# Design review of a minibinder against a Nitrososphaerota histidine kinase

The target was a histidine kinase from Nitrososphaerota, possibly a single domain of it.

Target sequence: MTTAIVIDDVDTVDVFCEYLDLKNIQVLGRGHNGKSAVELYEKYRPDVVFLDLMMPEYDGFYGLENIRKVNPDSKVVIITADLRDDTAKRLSDLKPNRVFIKPYDIDKITQLLEKI

Starting binder sequence: DDFDDDDESSEDVARDLREVIRELVRVLREVFRERASGELRVQAKFAFRQLRRAVRRFVNGDHDDRFIRAFKYAIRQLRSQARELQRLLRRQRR

Backbone model:
């Protein structure tokens, strides 16, 4: 069974996690900023991290950078509402496994994971 | 294009958003009325939550050129989701 953590601070997270459960993806934990993302990753070592970029204080860049320091082979899927030019370059340098721009079809997320 | 004036482009986007709202709400009603699968119902809920956030962004945002370009993308994605939900619903008819 594929395991995940979900790091997002918006009200769609509950429905997102409900969908993952329906697809037999076990959500081991949910966080609300990049710091909690790193803490949950260290604790659970999930198969995949779903990580929002735009979170207050400790954003998704912080989360991605520090999760990659814990495990360079970590699988991190970025989900973001807006991708400005300076943000896109910084994100490209960190080499997330996949980026989805909100709004997106949730079925695309599980289709990606079914191929892994 | 980058020559769009702010008011005219904003009105076009507002019209398109209202059309997507009508389309997605109609699909949501059909999904729940027709006893769609639990998976399809969750997909529909997620699409509606994204629509609701998009409406808030439009109402609360500054409608400069960058916003309008990003929002046209959001409308296209929401419209695509509505059509995919319709397609999946028709495939689940029993």
């Amino acid at each position: 069974m594929t395991t995940a953590i979900v790091i997002d601070d918006v009200d769609t997270v509950d429905v997102f996690c409900e969908y993952l459960d329906l697809k037999n993806i076990q959500v081991l934990g949910r966080g609300h900023n990049g710091k909690s993302a790193v803490e949950l990753y260290e604790k659970y070592r999930p198969d995949v991290v779903f990580l929002d970029l735009m979170m207050p204080e400790y954003d998704g860049f912080y989360g991605l950078e520090n999760i990659r320091k814990v495990n360079p082979d970590s699988k991190v899927v970025i989900i973001t509402a807006d991708l400005r030019d300076d943000t896109a370059k910084r994100l490209s340098d960190l080499k997330p496994n996949r980026v989805f721009i909100k709004p997106y079809d949730i079925d695309k997320i599980t289709q990606l994971l079914e191929k892994i | 294009d980058d020559f769009d004036d702010d008011d005219e482009s904003s009105e076009d986007v507002a019209r398109d958003l209202r059309e997507v709202i009508r389309e997605l709400v109609r699909v949501l009603r059909e999904v729940f009325r027709e006893r769609a699968s639990g998976e399809l119902r969750v997909q529909a809920k997620f699409a509606f939550r994204q629509l609701r956030r998009a409406v808030r962004r439009f109402v609360n945002g500054d409608h400069d050129d960058r916003f309008i370009r990003a929002f046209k993308y959001a409308i296209r994605q929401l419209r695509s989701q509505a059509r995919e939900l319709q397609r999946l619903l028709r495939r689940q008819r029993r």

All structures and effects described here came from computational prediction, not measurement, and real binding may differ.

1. Changing binder alanine 70 to glutamine left the predicted hold on the target far looser than that of the reference, the best design so far and at this point the starting one. Ala70, in the binder's third helix, had made no steady target contact, and with glutamine the binder could not be placed reliably. The longer side chain may have lacked room, but the contacts gave no explanation.

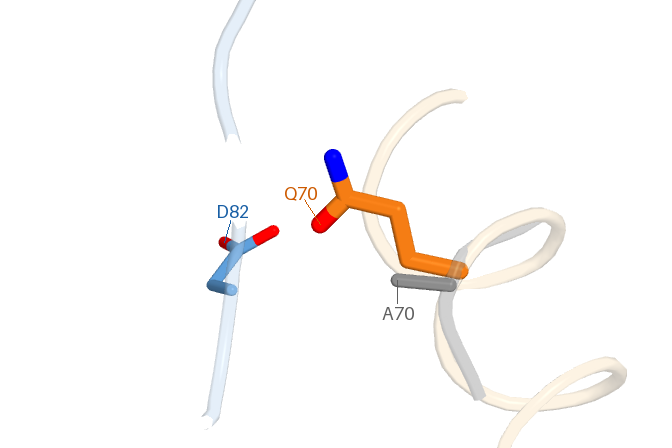
Alanine 70 to glutamine overlaid on the reference pose near target Asp82, with the old side chain gray, the new one orange and target residues blue. Dashes in these pictures mark polar contacts in a single prediction; the discussion ignores those that don't recur across predictions.

2. For lysine 45 to arginine, phenylalanine 46 to leucine and glutamine 81 to phenylalanine together, much weaker binding was computed. In the binder's second helix, Arg45 kept the lysine's contact with target Val15 and its salt bridge to Glu18. Leu46 retained target Val15 and Ile106 and reached Tyr19, but lost Phe16 and Tyr104. In the third helix, Phe81 traded a contact with target Asp105 and a hydrogen bond to the Tyr104 backbone for packing on Ile106. New contacts from binder Arg49 to target Asp14 and binder Gln50 to target Tyr104 apparently did not compensate.

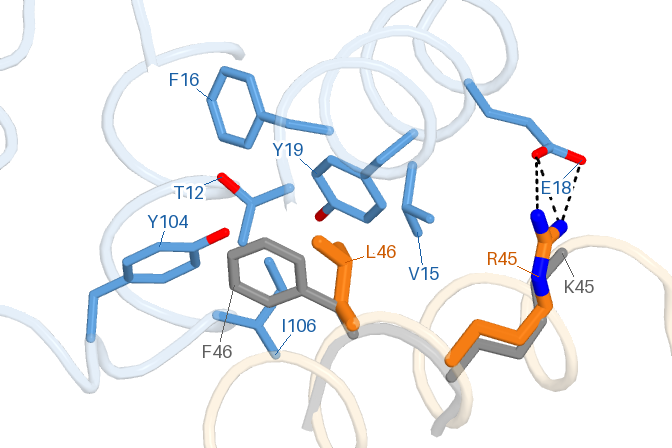
Phenylalanine 46 to leucine and lysine 45 to arginine, with target Val15, Phe16, Glu18, Tyr19, Tyr104 and Ile106.

3. Introducing lysine 45 to arginine, phenylalanine 46 to glycine and arginine 53 to tyrosine sharply decreased predicted affinity. No dependable binding arrangement emerged. Glycine removed the ring that had rested against target Val15, Phe16, Tyr104 and Ile106, and it also tends to destabilize helices. That made it a plausible cause, although binder Arg53, which had touched target Val10, changed too.

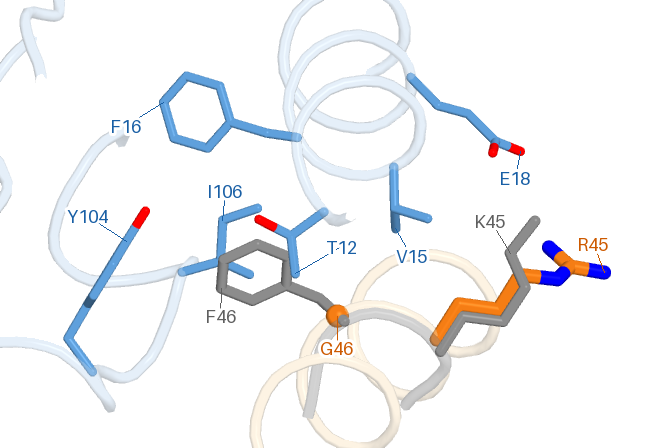
Phenylalanine 46 to glycine and lysine 45 to arginine overlaid on the reference pose, with target Val15, Phe16, Glu18, Tyr104 and Ile106.

4. With glutamine 81 to phenylalanine alone, the binder was expected to fall far short of the reference. Its position on the target became uncertain. Phenylalanine could not donate the hydrogen bond to the target's Tyr104 backbone, and its rigid ring may have fitted poorly beside Asp105. This substitution could therefore have been enough to account for candidate 2.

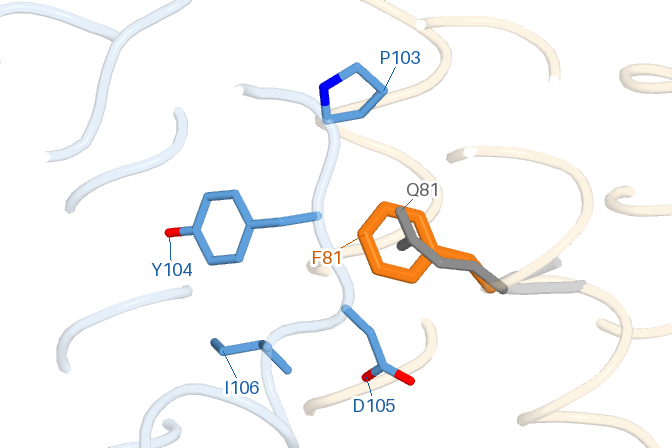
Glutamine 81 to phenylalanine overlaid on the reference pose, with target Pro103, Tyr104, Asp105 and Ile106.

5. In silico, lysine 45 to glutamate, arginine 56 to leucine and leucine 78 to glutamate lowered affinity greatly. The model found no convincing complex. Binder Lys45 had paired with target Glu18, so reversing its charge probably brought repulsion. Binder Leu78 had lain against target Pro103, a poor partner for a carboxylate, while binder Arg56 had only grazed target Asp11. The individual effects were not separated.

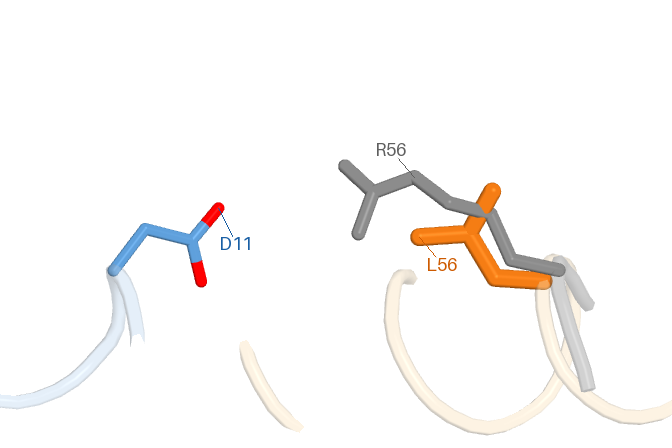
Arginine 56 to leucine overlaid on the reference pose, with target Asp11.

6. Valine 42 to lysine, glutamine 77 to tryptophan and glutamine 81 to tyrosine were together predicted to be highly detrimental. The binder no longer docked reliably. Its Val42 had nestled among target Glu18, Tyr19 and Leu22, and its Gln77 against target Pro103. A long charged chain at the first site and large rings at positions 77 and 81 may have crowded the interface.

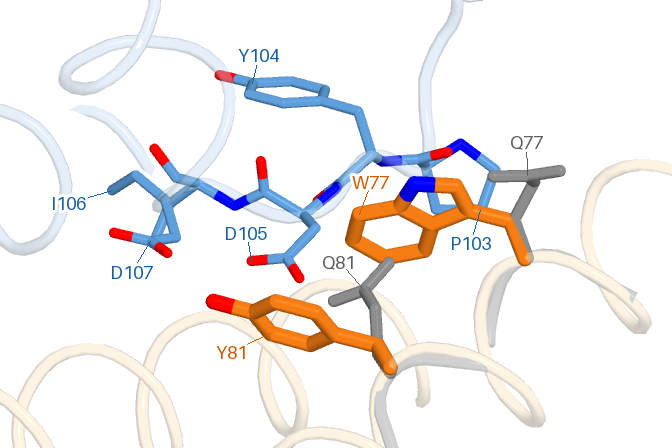
Glutamine 81 to tyrosine and glutamine 77 to tryptophan overlaid on the reference pose, with target Pro103 through Asp107.

7. Glutamate 39 to aspartate, arginine 52 to histidine and glutamate 84 to glutamine left the modelled hold far looser. No trustworthy pose remained. Two salt bridges had been at stake, from binder Glu39 to target Lys23 and from binder Arg52 to target Asp11. Aspartate has less reach than glutamate, and histidine is short and mostly uncharged, so both may have suffered. Binder Glu84 had scarcely met target Asp105.

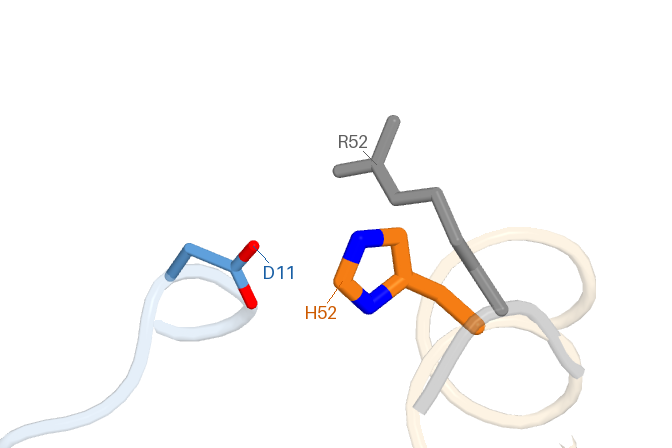
Arginine 52 to histidine overlaid on the reference pose, with target Asp11.

8. For glutamate 39 to aspartate by itself, much weaker binding was computed. The binding arrangement was again unresolved. The charge was conserved, so the likely problem was the shorter reach toward target Lys23, or aspartate's poorer fit in a helix. This single change could have explained candidate 7.

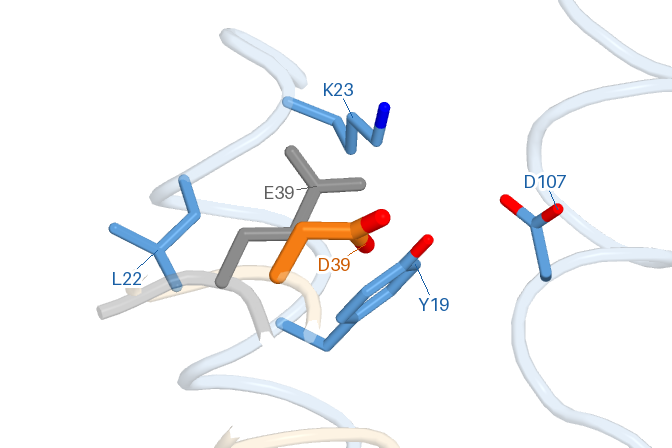
Glutamate 39 to aspartate overlaid on the reference pose, with target Tyr19, Leu22, Lys23 and Asp107.

9. Introducing tyrosine 73 to methionine strongly decreased predicted affinity. Tyr73, in the binder's third helix, had leaned on Ile101 in a strand of the target, and with methionine the binder had no well-defined placement. A flexible nonpolar chain was apparently no replacement for the broad ring and its polar tip.

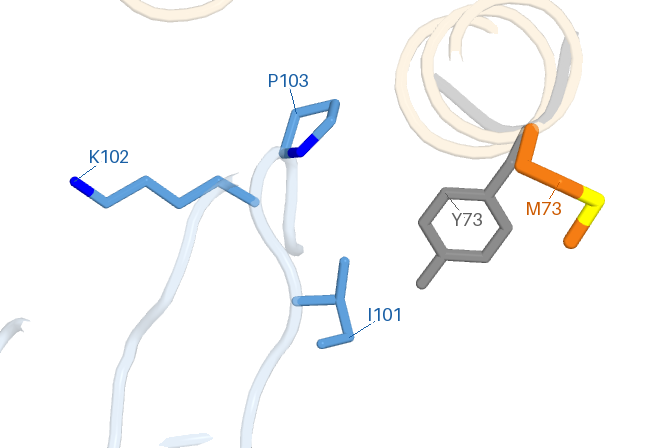
Tyrosine 73 to methionine overlaid on the reference pose, with target Ile101, Lys102 and Pro103.

10. Carrying glutamate 39 to leucine, tyrosine 73 to proline and glutamate 84 to aspartate, the binder was expected to underperform the reference badly. The complex could not be modelled with confidence. Leucine could not form the salt bridge to target Lys23, and proline probably disturbed the binder's third helix where it met target Ile101. Aspartate kept a negative charge near target Asp105.

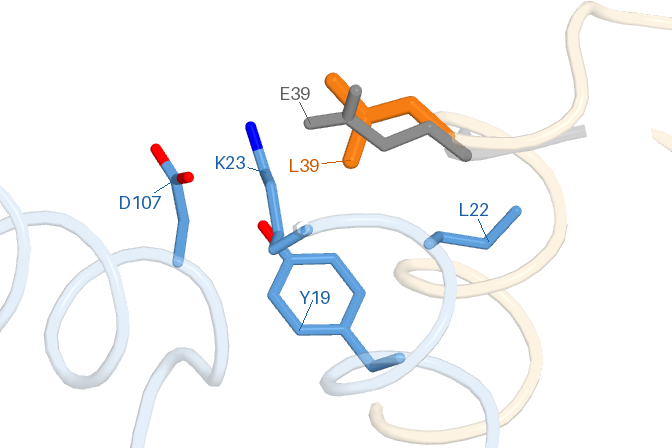
Glutamate 39 to leucine overlaid on the reference pose, with target Tyr19, Leu22, Lys23 and Asp107.

11. In silico, glycine 38 to glutamine raised affinity, and this candidate became the reference. Gly38, in the binder's second helix, had only brushed target Leu22, whereas glutamine packed against it. The gain plausibly came from covering more of that nonpolar side chain, and perhaps from a steadier helix once the flexible glycine was gone.

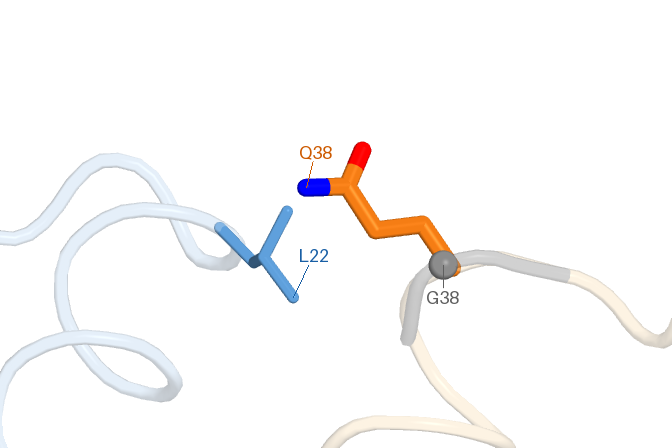
Glycine 38 to glutamine, with target Leu22.

12. Alanine 70 to glutamine, now added to the design containing Gln38, was predicted to be very detrimental. As in candidate 1, a position with no steady target contact changed and the pose became unreliable. The repeat suggested that binder position 70 needed to stay small, although the contacts still did not show why.

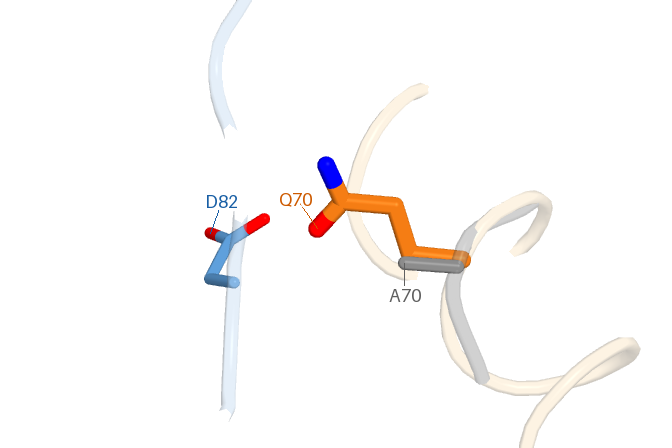
Alanine 70 to glutamine overlaid on the reference pose, with target Asp82.

13. Lysine 45 to arginine, tyrosine 73 to arginine and glutamate 84 to lysine left the predicted hold tighter, and all three were carried into the new reference. Binder Arg45 preserved the contacts with target Val15 and Glu18. Binder Arg73 still packed on target Ile101 and added hydrogen bonds to the backbone of Ile101 and Lys102, which methionine could not have offered. At binder position 84, an acid that had hardly touched target Asp105 became a base that formed salt bridges with both Asp105 and Asp107. The new bonds at 73 and 84 were the likeliest sources of the gain, but neither was isolated.

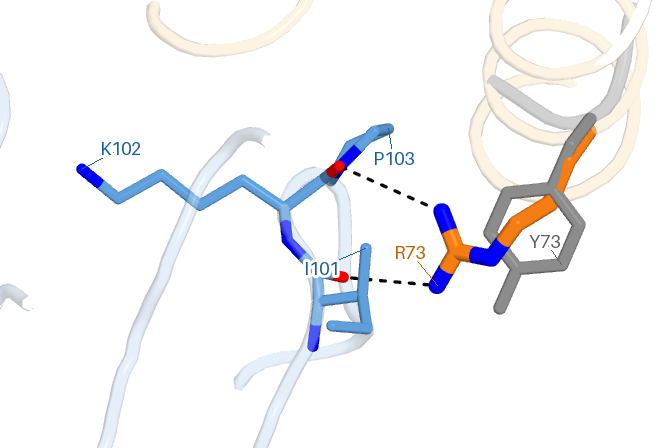
Tyrosine 73 to arginine, with target Ile101, Lys102 and Pro103.

14. For aspartate 1 to serine, glutamine 43 to lysine, glutamine 77 to valine and glutamine 81 to leucine, tighter binding was computed, and this candidate became the reference. Binder Lys43 left target Tyr19 for a salt bridge with Asp107, placing another positive charge at that acidic patch. Binder Val77 kept target Pro103 and also reached Tyr104. Binder Leu81 stayed against target Asp105 but gave up the hydrogen bond to the Tyr104 backbone. That bond was thus dispensable here, which suggested that the trouble with Phe81 had lain in its size or shape. Binder position 1 made no steady contact before or after, and no single substitution could be credited.

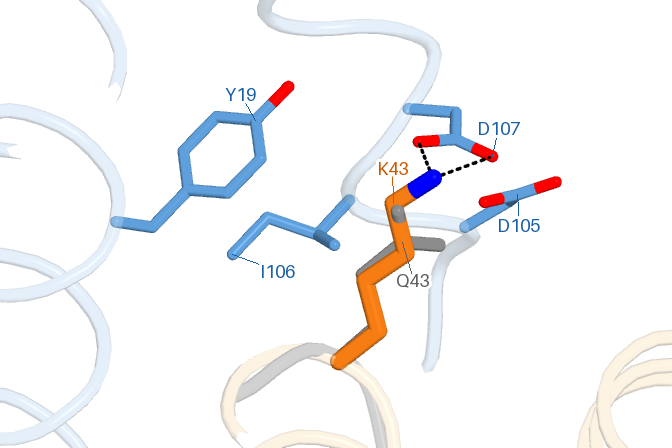
Glutamine 43 to lysine, with target Tyr19, Asp105, Ile106 and Asp107.

15. Introducing phenylalanine 46 to tyrosine, glutamine 50 to leucine, arginine 73 to methionine and alanine 74 to methionine greatly decreased predicted affinity. Binder Tyr46 gained a hydrogen bond to the target's Tyr104 backbone but lost Phe16, while binder Leu50 gave up its own bond to that backbone. Binder Met73 lost all steady contact, including arginine's bonds to the backbone of target Ile101 and Pro103. Binder Met74 still touched target Pro103, but binder Leu78 no longer did, and binder Arg66 came away from target Arg84. The net loss of backbone hydrogen bonds probably contributed.

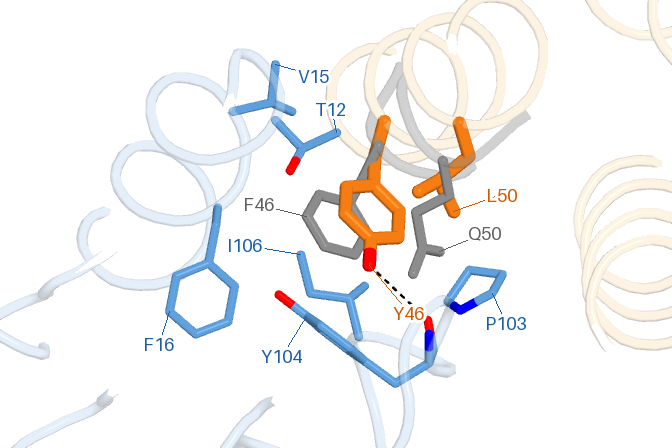
Phenylalanine 46 to tyrosine and glutamine 50 to leucine, with target Val15, Phe16, Pro103, Tyr104 and Ile106.

16. With glutamine 38 to glutamate, valine 42 to threonine, lysine 43 to glutamine and arginine 49 to valine, the binder was expected to track the reference closely, and the set was not kept. Binder Glu38 and Thr42, similar in shape to their predecessors, preserved the packing around target Leu22. Binder Gln43 returned from target Asp107 to Tyr19, and binder Val77 slipped off target Tyr104. Binder Val49 kept only target Thr12, losing Val15, the salt bridge to Asp14 and a hydrogen bond to the Asp11 backbone. These lost contacts were either minor or offset in ways that were not apparent.

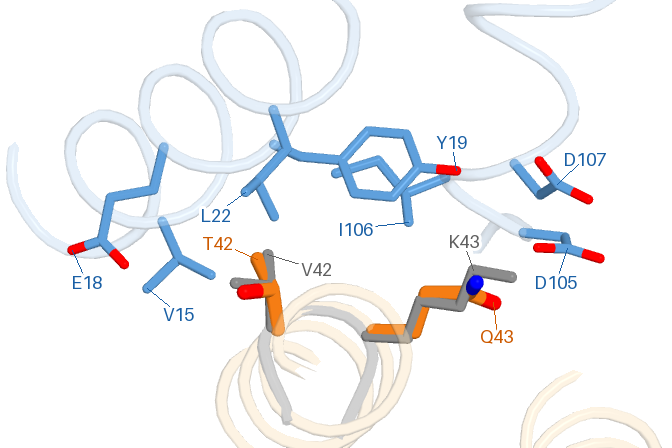
Valine 42 to threonine and lysine 43 to glutamine, with target Glu18, Tyr19, Leu22 and Asp107.

17. In silico, aspartate 16 to alanine, arginine 49 to valine, arginine 53 to glutamate and phenylalanine 71 to serine left affinity about the same, so the reference stood. Binder positions 16 and 71 had no steady target contact in either form, and Val49 again retained only target Thr12. Binder Arg53 had paired with target Asp9 while lying near the like-charged Lys102. Glutamate paired with Lys102 instead, suggesting that this mixed patch could accept either charge. Binder Arg57 also picked up a contact with target Ala81.

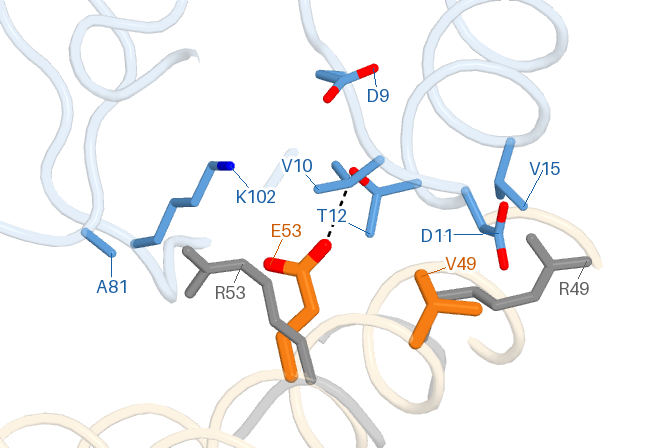
Arginine 49 to valine and arginine 53 to glutamate, with target Asp9, Asp11, Thr12, Val15 and Lys102.

18. Arginine 49 to leucine, arginine 52 to asparagine and arginine 73 to phenylalanine were together predicted to be strongly detrimental, and the reference was retained. The binder shifted on the target, leaving its Leu49 and Phe73 without steady contacts. Binder position 52 went from grazing target Asp11 to grazing Tyr104. Since Arg49 had twice been replaced without a net cost, suspicion fell on the lost backbone bonds of Arg73, or on removing three positive charges against an acidic surface.

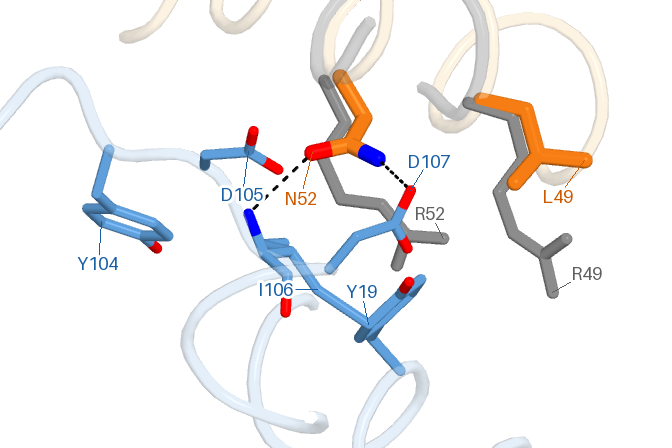
Arginine 49 to leucine and arginine 52 to asparagine, with the earlier binder overlaid on the new pose beside target Tyr19 and Tyr104 through Asp107.

19. Lysine 43 to histidine, phenylalanine 46 to isoleucine and leucine 78 to arginine left the predicted hold far looser, and the set was dropped. The model gave no reliable placement. Histidine was unlikely to sustain the salt bridge to target Asp107, isoleucine was probably too small to span target Val15, Phe16, Tyr104 and Ile106, and arginine brought a charge to the nonpolar contact with target Pro103. Any of these could have contributed.

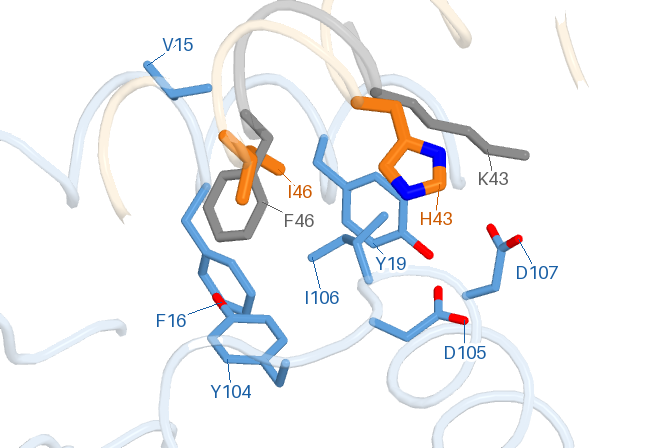
Phenylalanine 46 to isoleucine and lysine 43 to histidine overlaid on the reference pose, with target Val15, Phe16, Tyr104, Ile106 and Asp107.

The best design overall was candidate 14, which combined the substitutions of candidates 11, 13 and 14. It was predicted to bind far better than the starting design, with a confidently modelled interface.

Final binder sequence: SDFDDDDESSEDVARDLREVIRELVRVLREVFRERASQELRVKARFAFRQLRRAVRRFVNGDHDDRFIRAFKRAIRVLRSLARKLQRLLRRQRR

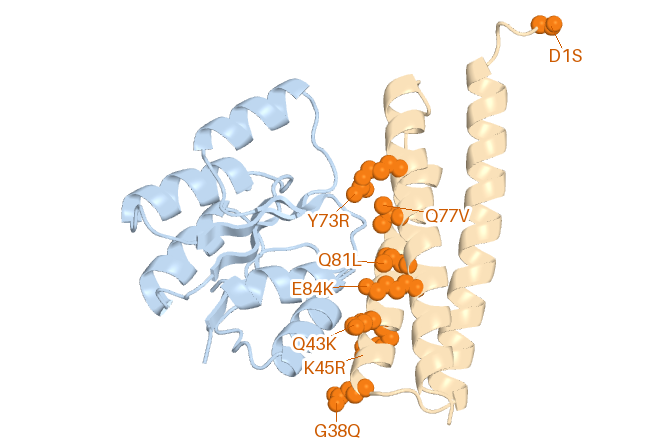
The whole final complex, with the target pale blue, the binder pale orange and side chains that differ from the start shown as orange spheres.

The predictions favored a nonpolar center carried by the binder's second and third helices. Phe46 spanned target Val15, Phe16, Tyr104 and Ile106, and every candidate that replaced it fared much worse, though always with other changes present. Compact binder residues such as Val42 and Val77 suited the surfaces at target Tyr19 and Pro103, with Ala74 and Leu78 also covering the proline. Binder Gln38 added a contact with target Leu22, and binder Leu81 lay against target Asp105.

Around this center, the predictions favored hydrogen-bond donors for the target's exposed backbone, with binder Arg73 at Ile101 and Pro103 and binder Gln50 at Tyr104. They also favored long side chains of complementary charge: binder Arg45 for target Glu18, binder Lys84 and Lys43 for target Asp105 and Asp107, and binder Glu39 for target Lys23. Binder positions 43, 49 and 53 appeared to allow some variation.

The clearest things to avoid, each predicted to be very costly on its own, were aspartate at binder position 39, glutamine at 70, methionine at 73 and phenylalanine at 81. Combined substitutions also argued, less directly, against an acid at 45, a charge at 78 and large side chains at 42 or 77.